The target is the bacterial large ribosomal subunit protein bL25: MSNFSLPAETRAKTGKGASRALRREGRVPVVVYGGNAEPVAAHVEEKELVRLLNTGNFFDGEVEIVVDGAAVKTVAKDVAVHPVTDRPEHVDFLRV

The starting design is a helical minibinder of 63 residues: SELEEIIIKLIEYIIKYIERIIRILKIGPSEKALDVVEMLLDEIEDLIEDLFEVFEELLRESQ

Backbone model:
């Protein structure tokens, strides 16, 4: 059971500047790791991430990451907020 | 100065990304782990570009 659900898409291999391009499109890079499985690089919609962050409960419960339609139970471990722009730049999710 | 403080914050931020890379590599350098590392290196490159821009501004103010 999770408190939040956050749709994600698996990230295709990309060249230099891909993360910056994703952020221009309103997507935030994320990593899902742990759980004795390979880490997964994905991206989520910034507006939805910010909505969840603004609840004040984002770190208090489970976040269900839906990667290409498959749900993974996680907890958010860290959100990297750019020190100049104050925008979320990266999120670490740990499988539970 | 304000610019010096921003430079320090960007460096500390980059260090956190490097720590993330180390954590992923300690799991083992699988193909998927290396894909994650490539993503994180791309993000570090973007931050380094930001750092150079702020540093160049600091140099202009010092002239």
């Amino acid at each position: 059971m999770s408190n939040f659900s956050l749709p994600a898409e698996t990230r295709a291999k990309t060249g230099k500047g891909a993360s910056r391009a994703l952020r221009r499109e309103g997507r935030v890079p994320v990593v899902v790791y742990g759980g004795n499985a390979e880490p997964v690089a994905a991206h989520v919609e910034e507006k939805e991430l910010v909505r969840l962050l603004n609840t004040g409960n984002f770190f208090d419960g489970e976040v269900e990451i839906v990667v290409d339609g498959a749900a993974v139970k996680t907890v958010a471990k860290d959100v990297a907020v750019h020190p100049v722009t104050d925008r979320p730049e990266h999120v670490d999710f740990l499988r539970v | 100065s304000e610019l010096e403080e921003i430079i320090i914050k960007l460096i500390e931020y980059i260090i956190k990304y490097i720590e993330r890379i180390i954590r992923i590599l300690k799991i083992g350098p699988s193909e998927k782990a290396l894909d994650v590392v490539e993503m994180l290196l791309d993000e570090i490159e973007d931050l380094i570009e930001d750092l150079f821009e702020v540093f160049e501004e600091l140099l202009r103010e010092s002239q």

The site spans target strands bearing V31, Y33, A80 and H90, acidic residues among them, neighbouring loops, and a basic helix with R20 and R23. All structures and binding effects here are predicted by computation, not measured in a laboratory.

Each design applies swaps to the template, the best design so far. Residues belong to the binder unless marked as the target's.

## Design 1

Q: R20 forms salt bridges with target D78 and D92, and V36 rests on target V31 and P39. What does R20I/V36Y do?

A: The modelled interaction holds level. I20 gives up the salt bridges, while Y36 hydrogen-bonds to target H90, so loss and gain may cancel. The starting design remains the template.

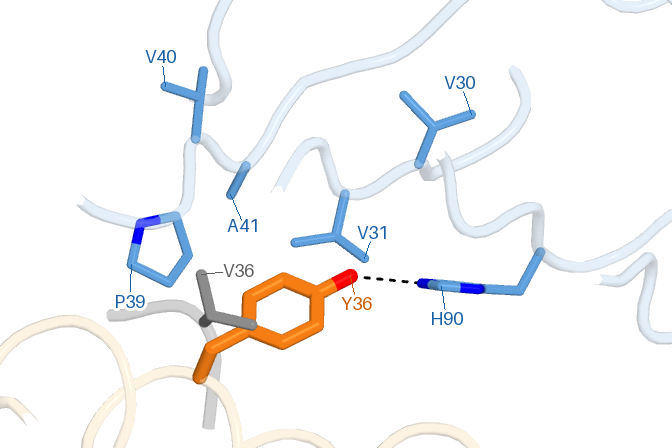
V36Y near target V31, A41 and H90, with the old side chain gray, the new one orange and target residues blue. Dashes in these pictures mark polar contacts in a single prediction; the description keeps to bonds found in a majority of the models.

## Design 2

Q: L40 grazes target H90, while E43 hydrogen-bonds to target S19 and H90 and pairs with target R23. What follows from L40Y/E43L?

A: The modelled interaction gets stronger, and both swaps enter the template. Both new side chains lie against target H90, and Y40 hydrogen-bonds to target D92. Better packing around the histidine may outweigh the lost polar contacts, though neither swap is tested alone.

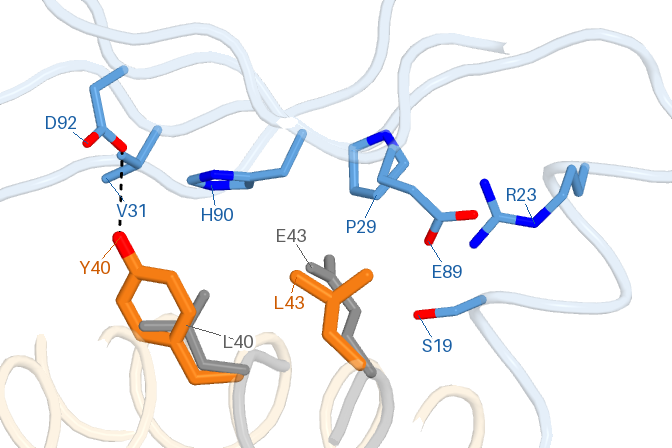
L40Y/E43L near target S19, H90 and D92.

## Design 3

Q: Y17 leans on target H90, and I48 has no lasting target contact. How does Y17L/I48T fare?

A: The modelled interaction weakens. L17 hardly reaches target H90, and T48 stays off the interface. The cost could be the lost ring or threonine's poorer fit in a helix.

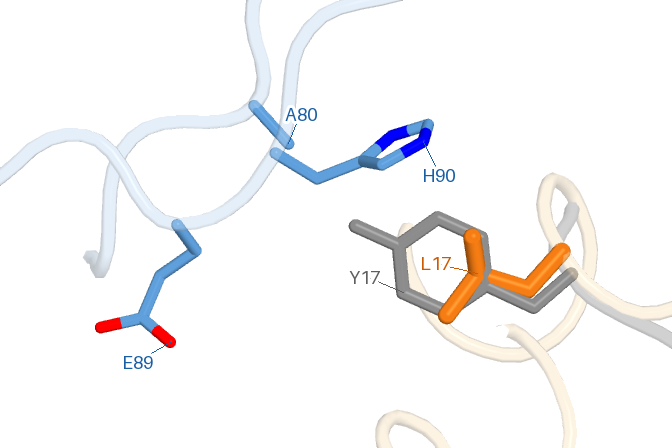
Y17L near target A80 and H90.

## Design 4

Q: D46 forms salt bridges with target R20 and R23. What does D46E change?

A: It strengthens the modelled interaction and is kept. E46 retains the bridge to target R23, lies along both arginines and adds a backbone hydrogen bond with target R20. The extra reach probably helps, despite the like charge of target E89 nearby.

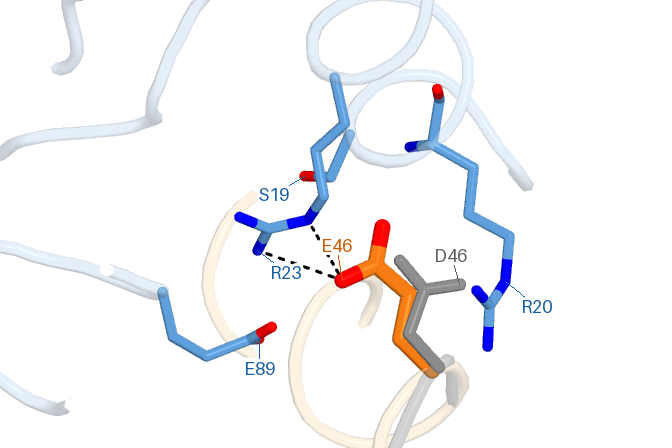
D46E near target R20, R23 and E89.

## Design 5

Q: R20 pairs with target D78 and D92, and E45 with target K16. What happens with R20M/E45N?

A: A stronger modelled interaction makes this the template. Those salt bridges disappear, M20 settles against target Y33, and D35 and E38 gain hydrogen bonds to target T14. Flexible, nonpolar methionine may suit the ring, but this design cannot separate the swaps.

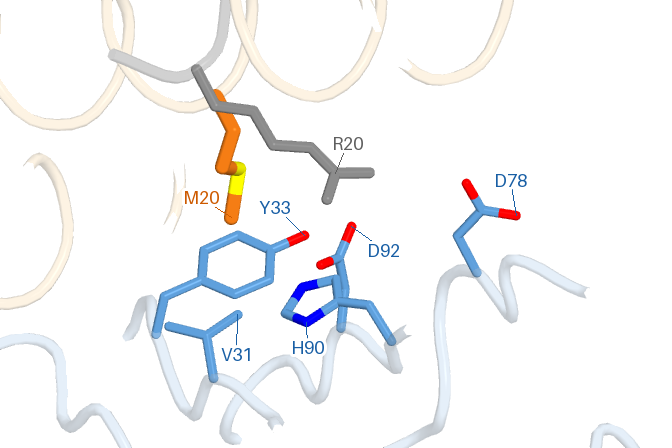
R20M near target Y33, D78 and D92.

## Design 6

Q: Y13 covers target A80 and V81, hydrogen-bonding to the latter's backbone, while A33 skims target P39. What about Y13L/A33W?

A: The modelled interaction gets weaker. L13 touches only target A80, and W33 still just skims target P39. Losing tyrosine's reach and hydroxyl is a plausible cause, although the bulky tryptophan may contribute.

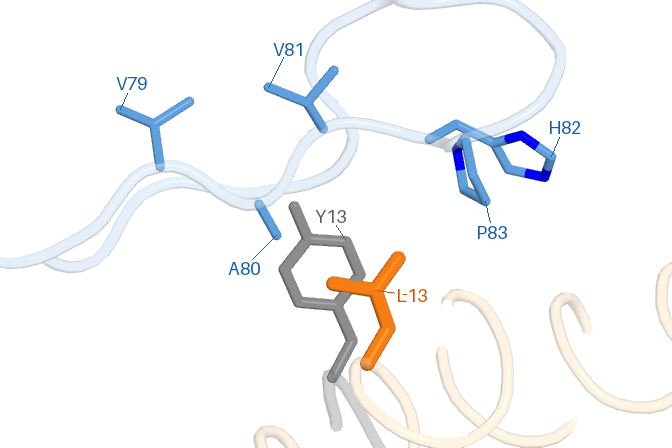
Y13L near target A80 and V81.

## Design 7

Q: V37 makes no steady target contact, and N45 only brushes target K16. What comes of V37I/N45E?

A: The modelled interaction is about the same, so the template stands. I37 stays out of contact, and E45 restores the salt bridge to target K16, which apparently adds little.

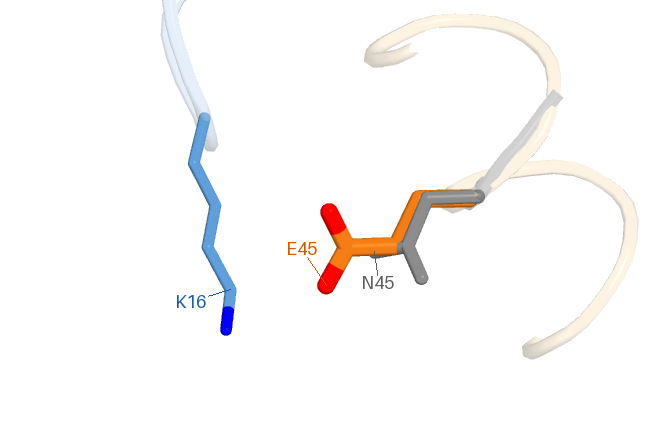
N45E beside target K16.

## Design 8

Q: L43 sits against target H90. What is the effect of L43A?

A: It weakens the modelled interaction. A43 makes no lasting contact, and D42 loses a hydrogen bond to target S19. A methyl group seems too small to fill the space beside the histidine.

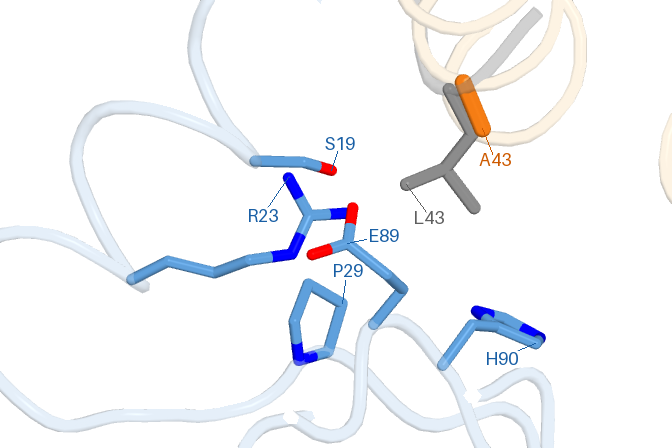
L43A near target S19 and H90.

## Design 9

Q: K9 rests on target P83, and Y17 on target H90. How does K9Y/Y17L compare?

A: The modelled interaction comes out weaker. Y9 hydrogen-bonds to the backbone of target V81, but Y13 loses its hold there and L17 falls out of contact. Y17L, shared with design 3, is a suspect, though unproven.

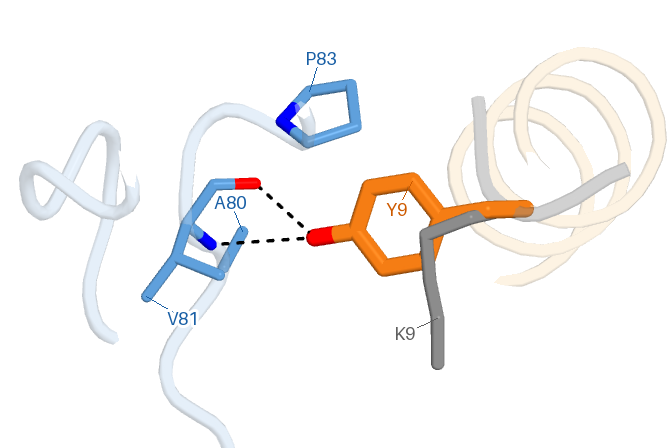
K9Y near target V81 and P83.

## Design 10

Q: K9 and L10 both touch target P83. What does K9Y/L10R do?

A: The modelled interaction strengthens, and the template takes both swaps. Both residues still touch target P83. Y9 bonds to the backbone of target V81, R10 pairs with target E89, and Y13 shifts its hydrogen bonding to target D78 and the backbone of target V79. This wider polar network probably explains the joint gain.

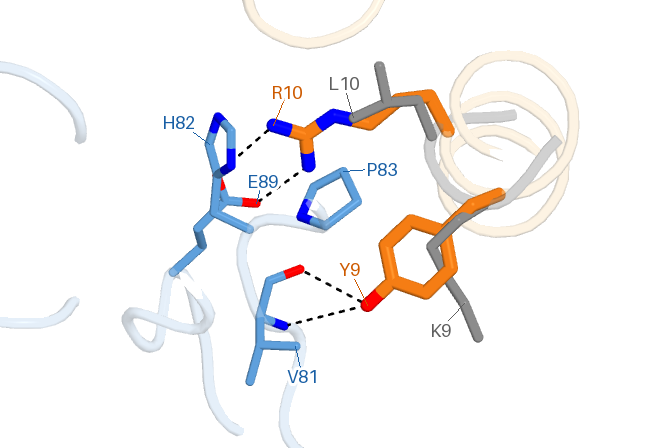
K9Y/L10R near target V81, P83 and E89.

## Design 11

Q: D35 has a backbone hydrogen bond with target T14. What happens with D35F?

A: Little changes in the modelled interaction, and the swap is left out. F35 spreads over target R11 to T14 and A41, but that bond goes, as does one from D42 to target S19, perhaps offsetting the packing.

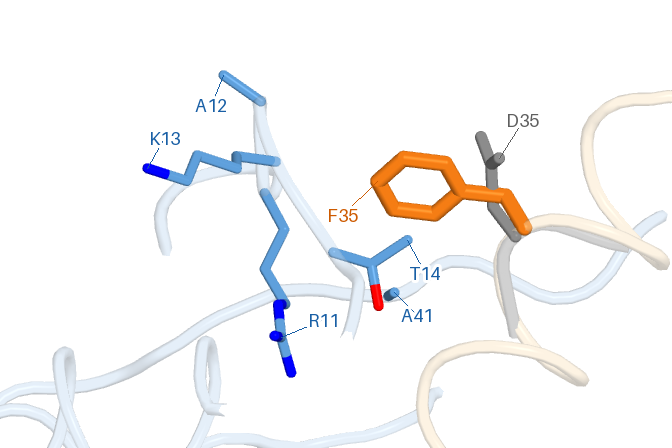
D35F near target R11, T14 and A41.

## Design 12

Q: R23 lies against target Y33, and D35 bonds to target T14. What about R23Y/D35F?

A: The modelled interaction stays level, leaving the template unchanged. Y23 takes over the contact with target Y33, and F35 again covers the loop, while E38 loses its hydrogen bond to target T14. The trade appears even.

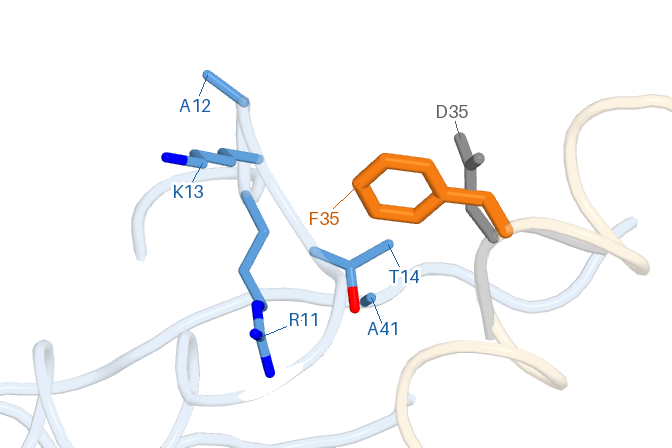
D35F near target R11, K13 and T14.

## Design 13

Q: With R23 resting on target Y33, what does R23Y do alone?

A: It leaves the modelled interaction much the same and is not kept. Y23 meets the same ring, suggesting that arginine already packs about as usefully.

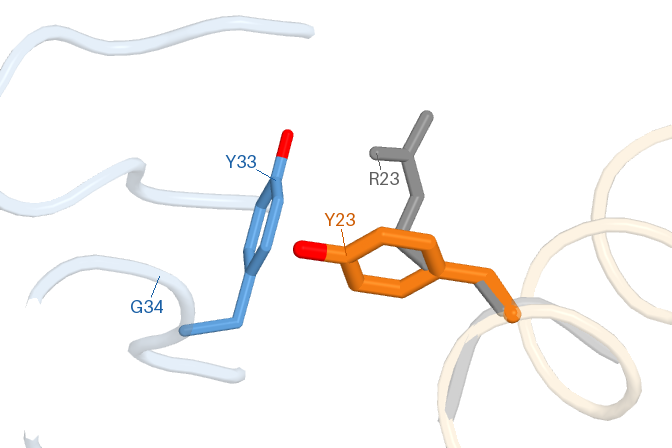
R23Y near target Y33 and G34.

## Design 14

Q: N45 scarcely reaches target K16. What does N45E do alone?

A: The modelled interaction holds steady, so N45 stays. The salt bridge to target K16 returns, but may only repay the cost of shedding water. This points to R20M as the likelier source of the gain in design 5.

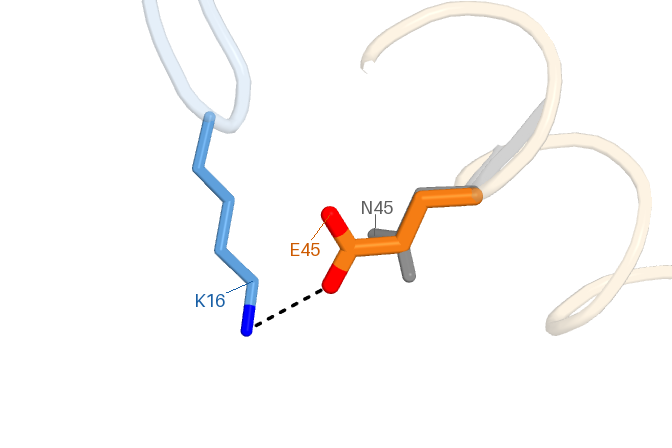
N45E beside target K16.

## Design 15

Q: Y9 touches target P83 and bonds to the backbone of target V81, while Y17 now just grazes target A80 and H90. What follows from Y9L/Y17L?

A: The modelled interaction gets much weaker. L9 loses the bond and most of its packing, L17 makes no lasting contact, and Y13 lets go of target D78 and V79. Y9 may support Y13's position, though Y17L could share the blame.

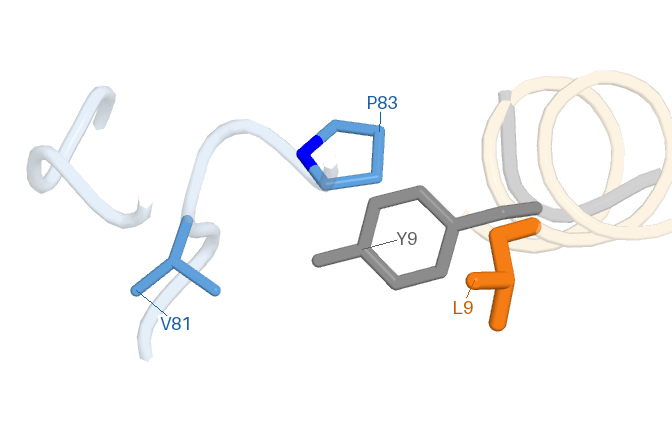
Y9L near target V81 and P83.

## Design 16

Q: D35 and E38 both hydrogen-bond to target T14. How does D35E/E38Q fare?

A: The modelled interaction barely moves, and the template stands. Both bonds persist, and Q38 adds one to the backbone of target G15. A charge at position 38 seems dispensable.

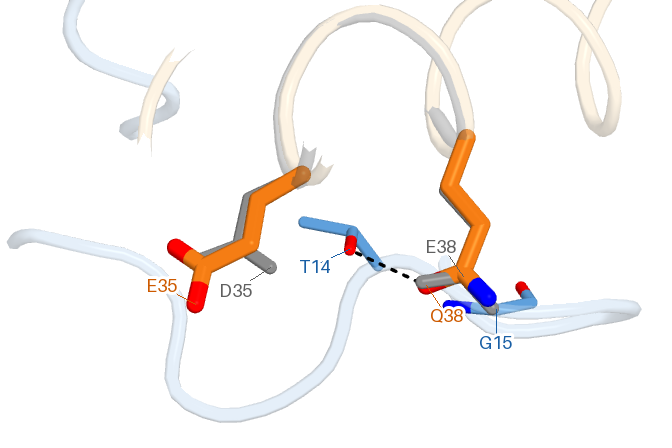
D35E/E38Q near target T14 and G15.

## Design 17

Q: K16 pairs with target D78, and R23 leans on target Y33. What does K16N/R23F change?

A: The modelled interaction remains comparable, and neither swap is kept. N16 loses the salt bridge, while F23 preserves the ring contact. That bridge may matter little.

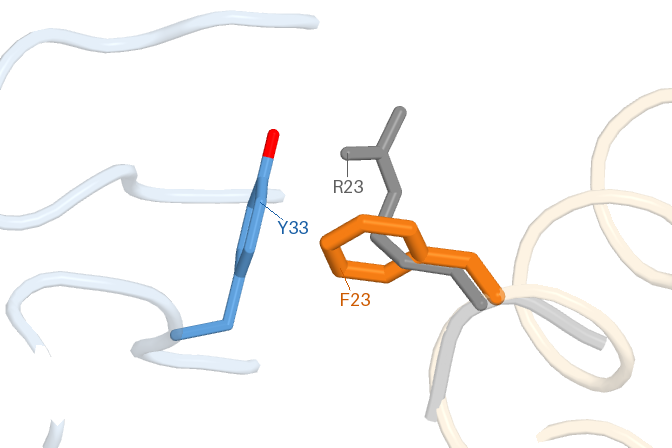
R23F beside target Y33.

## What this target wants

Design 10 is the best overall, with a far stronger modelled interaction than the start. It carries K9Y/L10R/R20M/L40Y/E43L/E45N/D46E: SELEEIIIYRIEYIIKYIEMIIRILKIGPSEKALDVVEMYLDLINELIEDLFEVFEELLRESQ

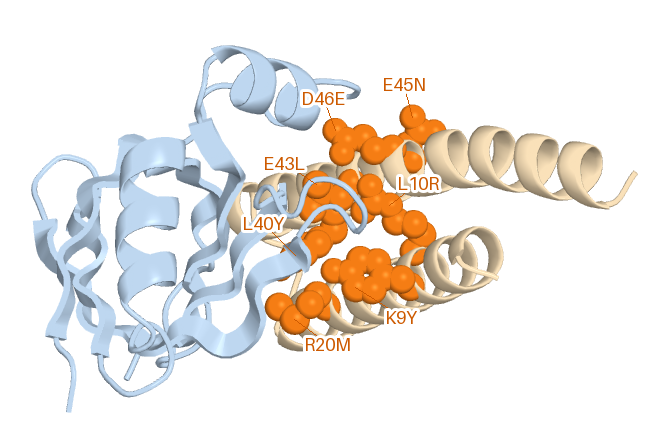
The final complex, with the target pale blue, the binder pale orange and side chains that differ from the start as orange spheres.

On the binder's first helix, the predictions favor tyrosines at 9 and 13, which both pack and hydrogen-bond along target D78 to P83. They also favor arginine at 10 facing target E89 and methionine at 20 against target Y33. Support for these comes from paired swaps.

On the second helix, they favor tyrosine at 40 and leucine at 43 around target H90, and glutamate over aspartate at 46 for target R20 and R23. D42, never swapped, hydrogen-bonds to the backbone of target G17 to S19.

The predictions argue against alanine at 43 and against leucine in place of tyrosine at 9, 13 or 17, although those leucines appear only in paired swaps. Aromatic rings at 23 or 35 and a salt bridge from 45 bring no clear predicted gain, so a new contact is not enough in itself.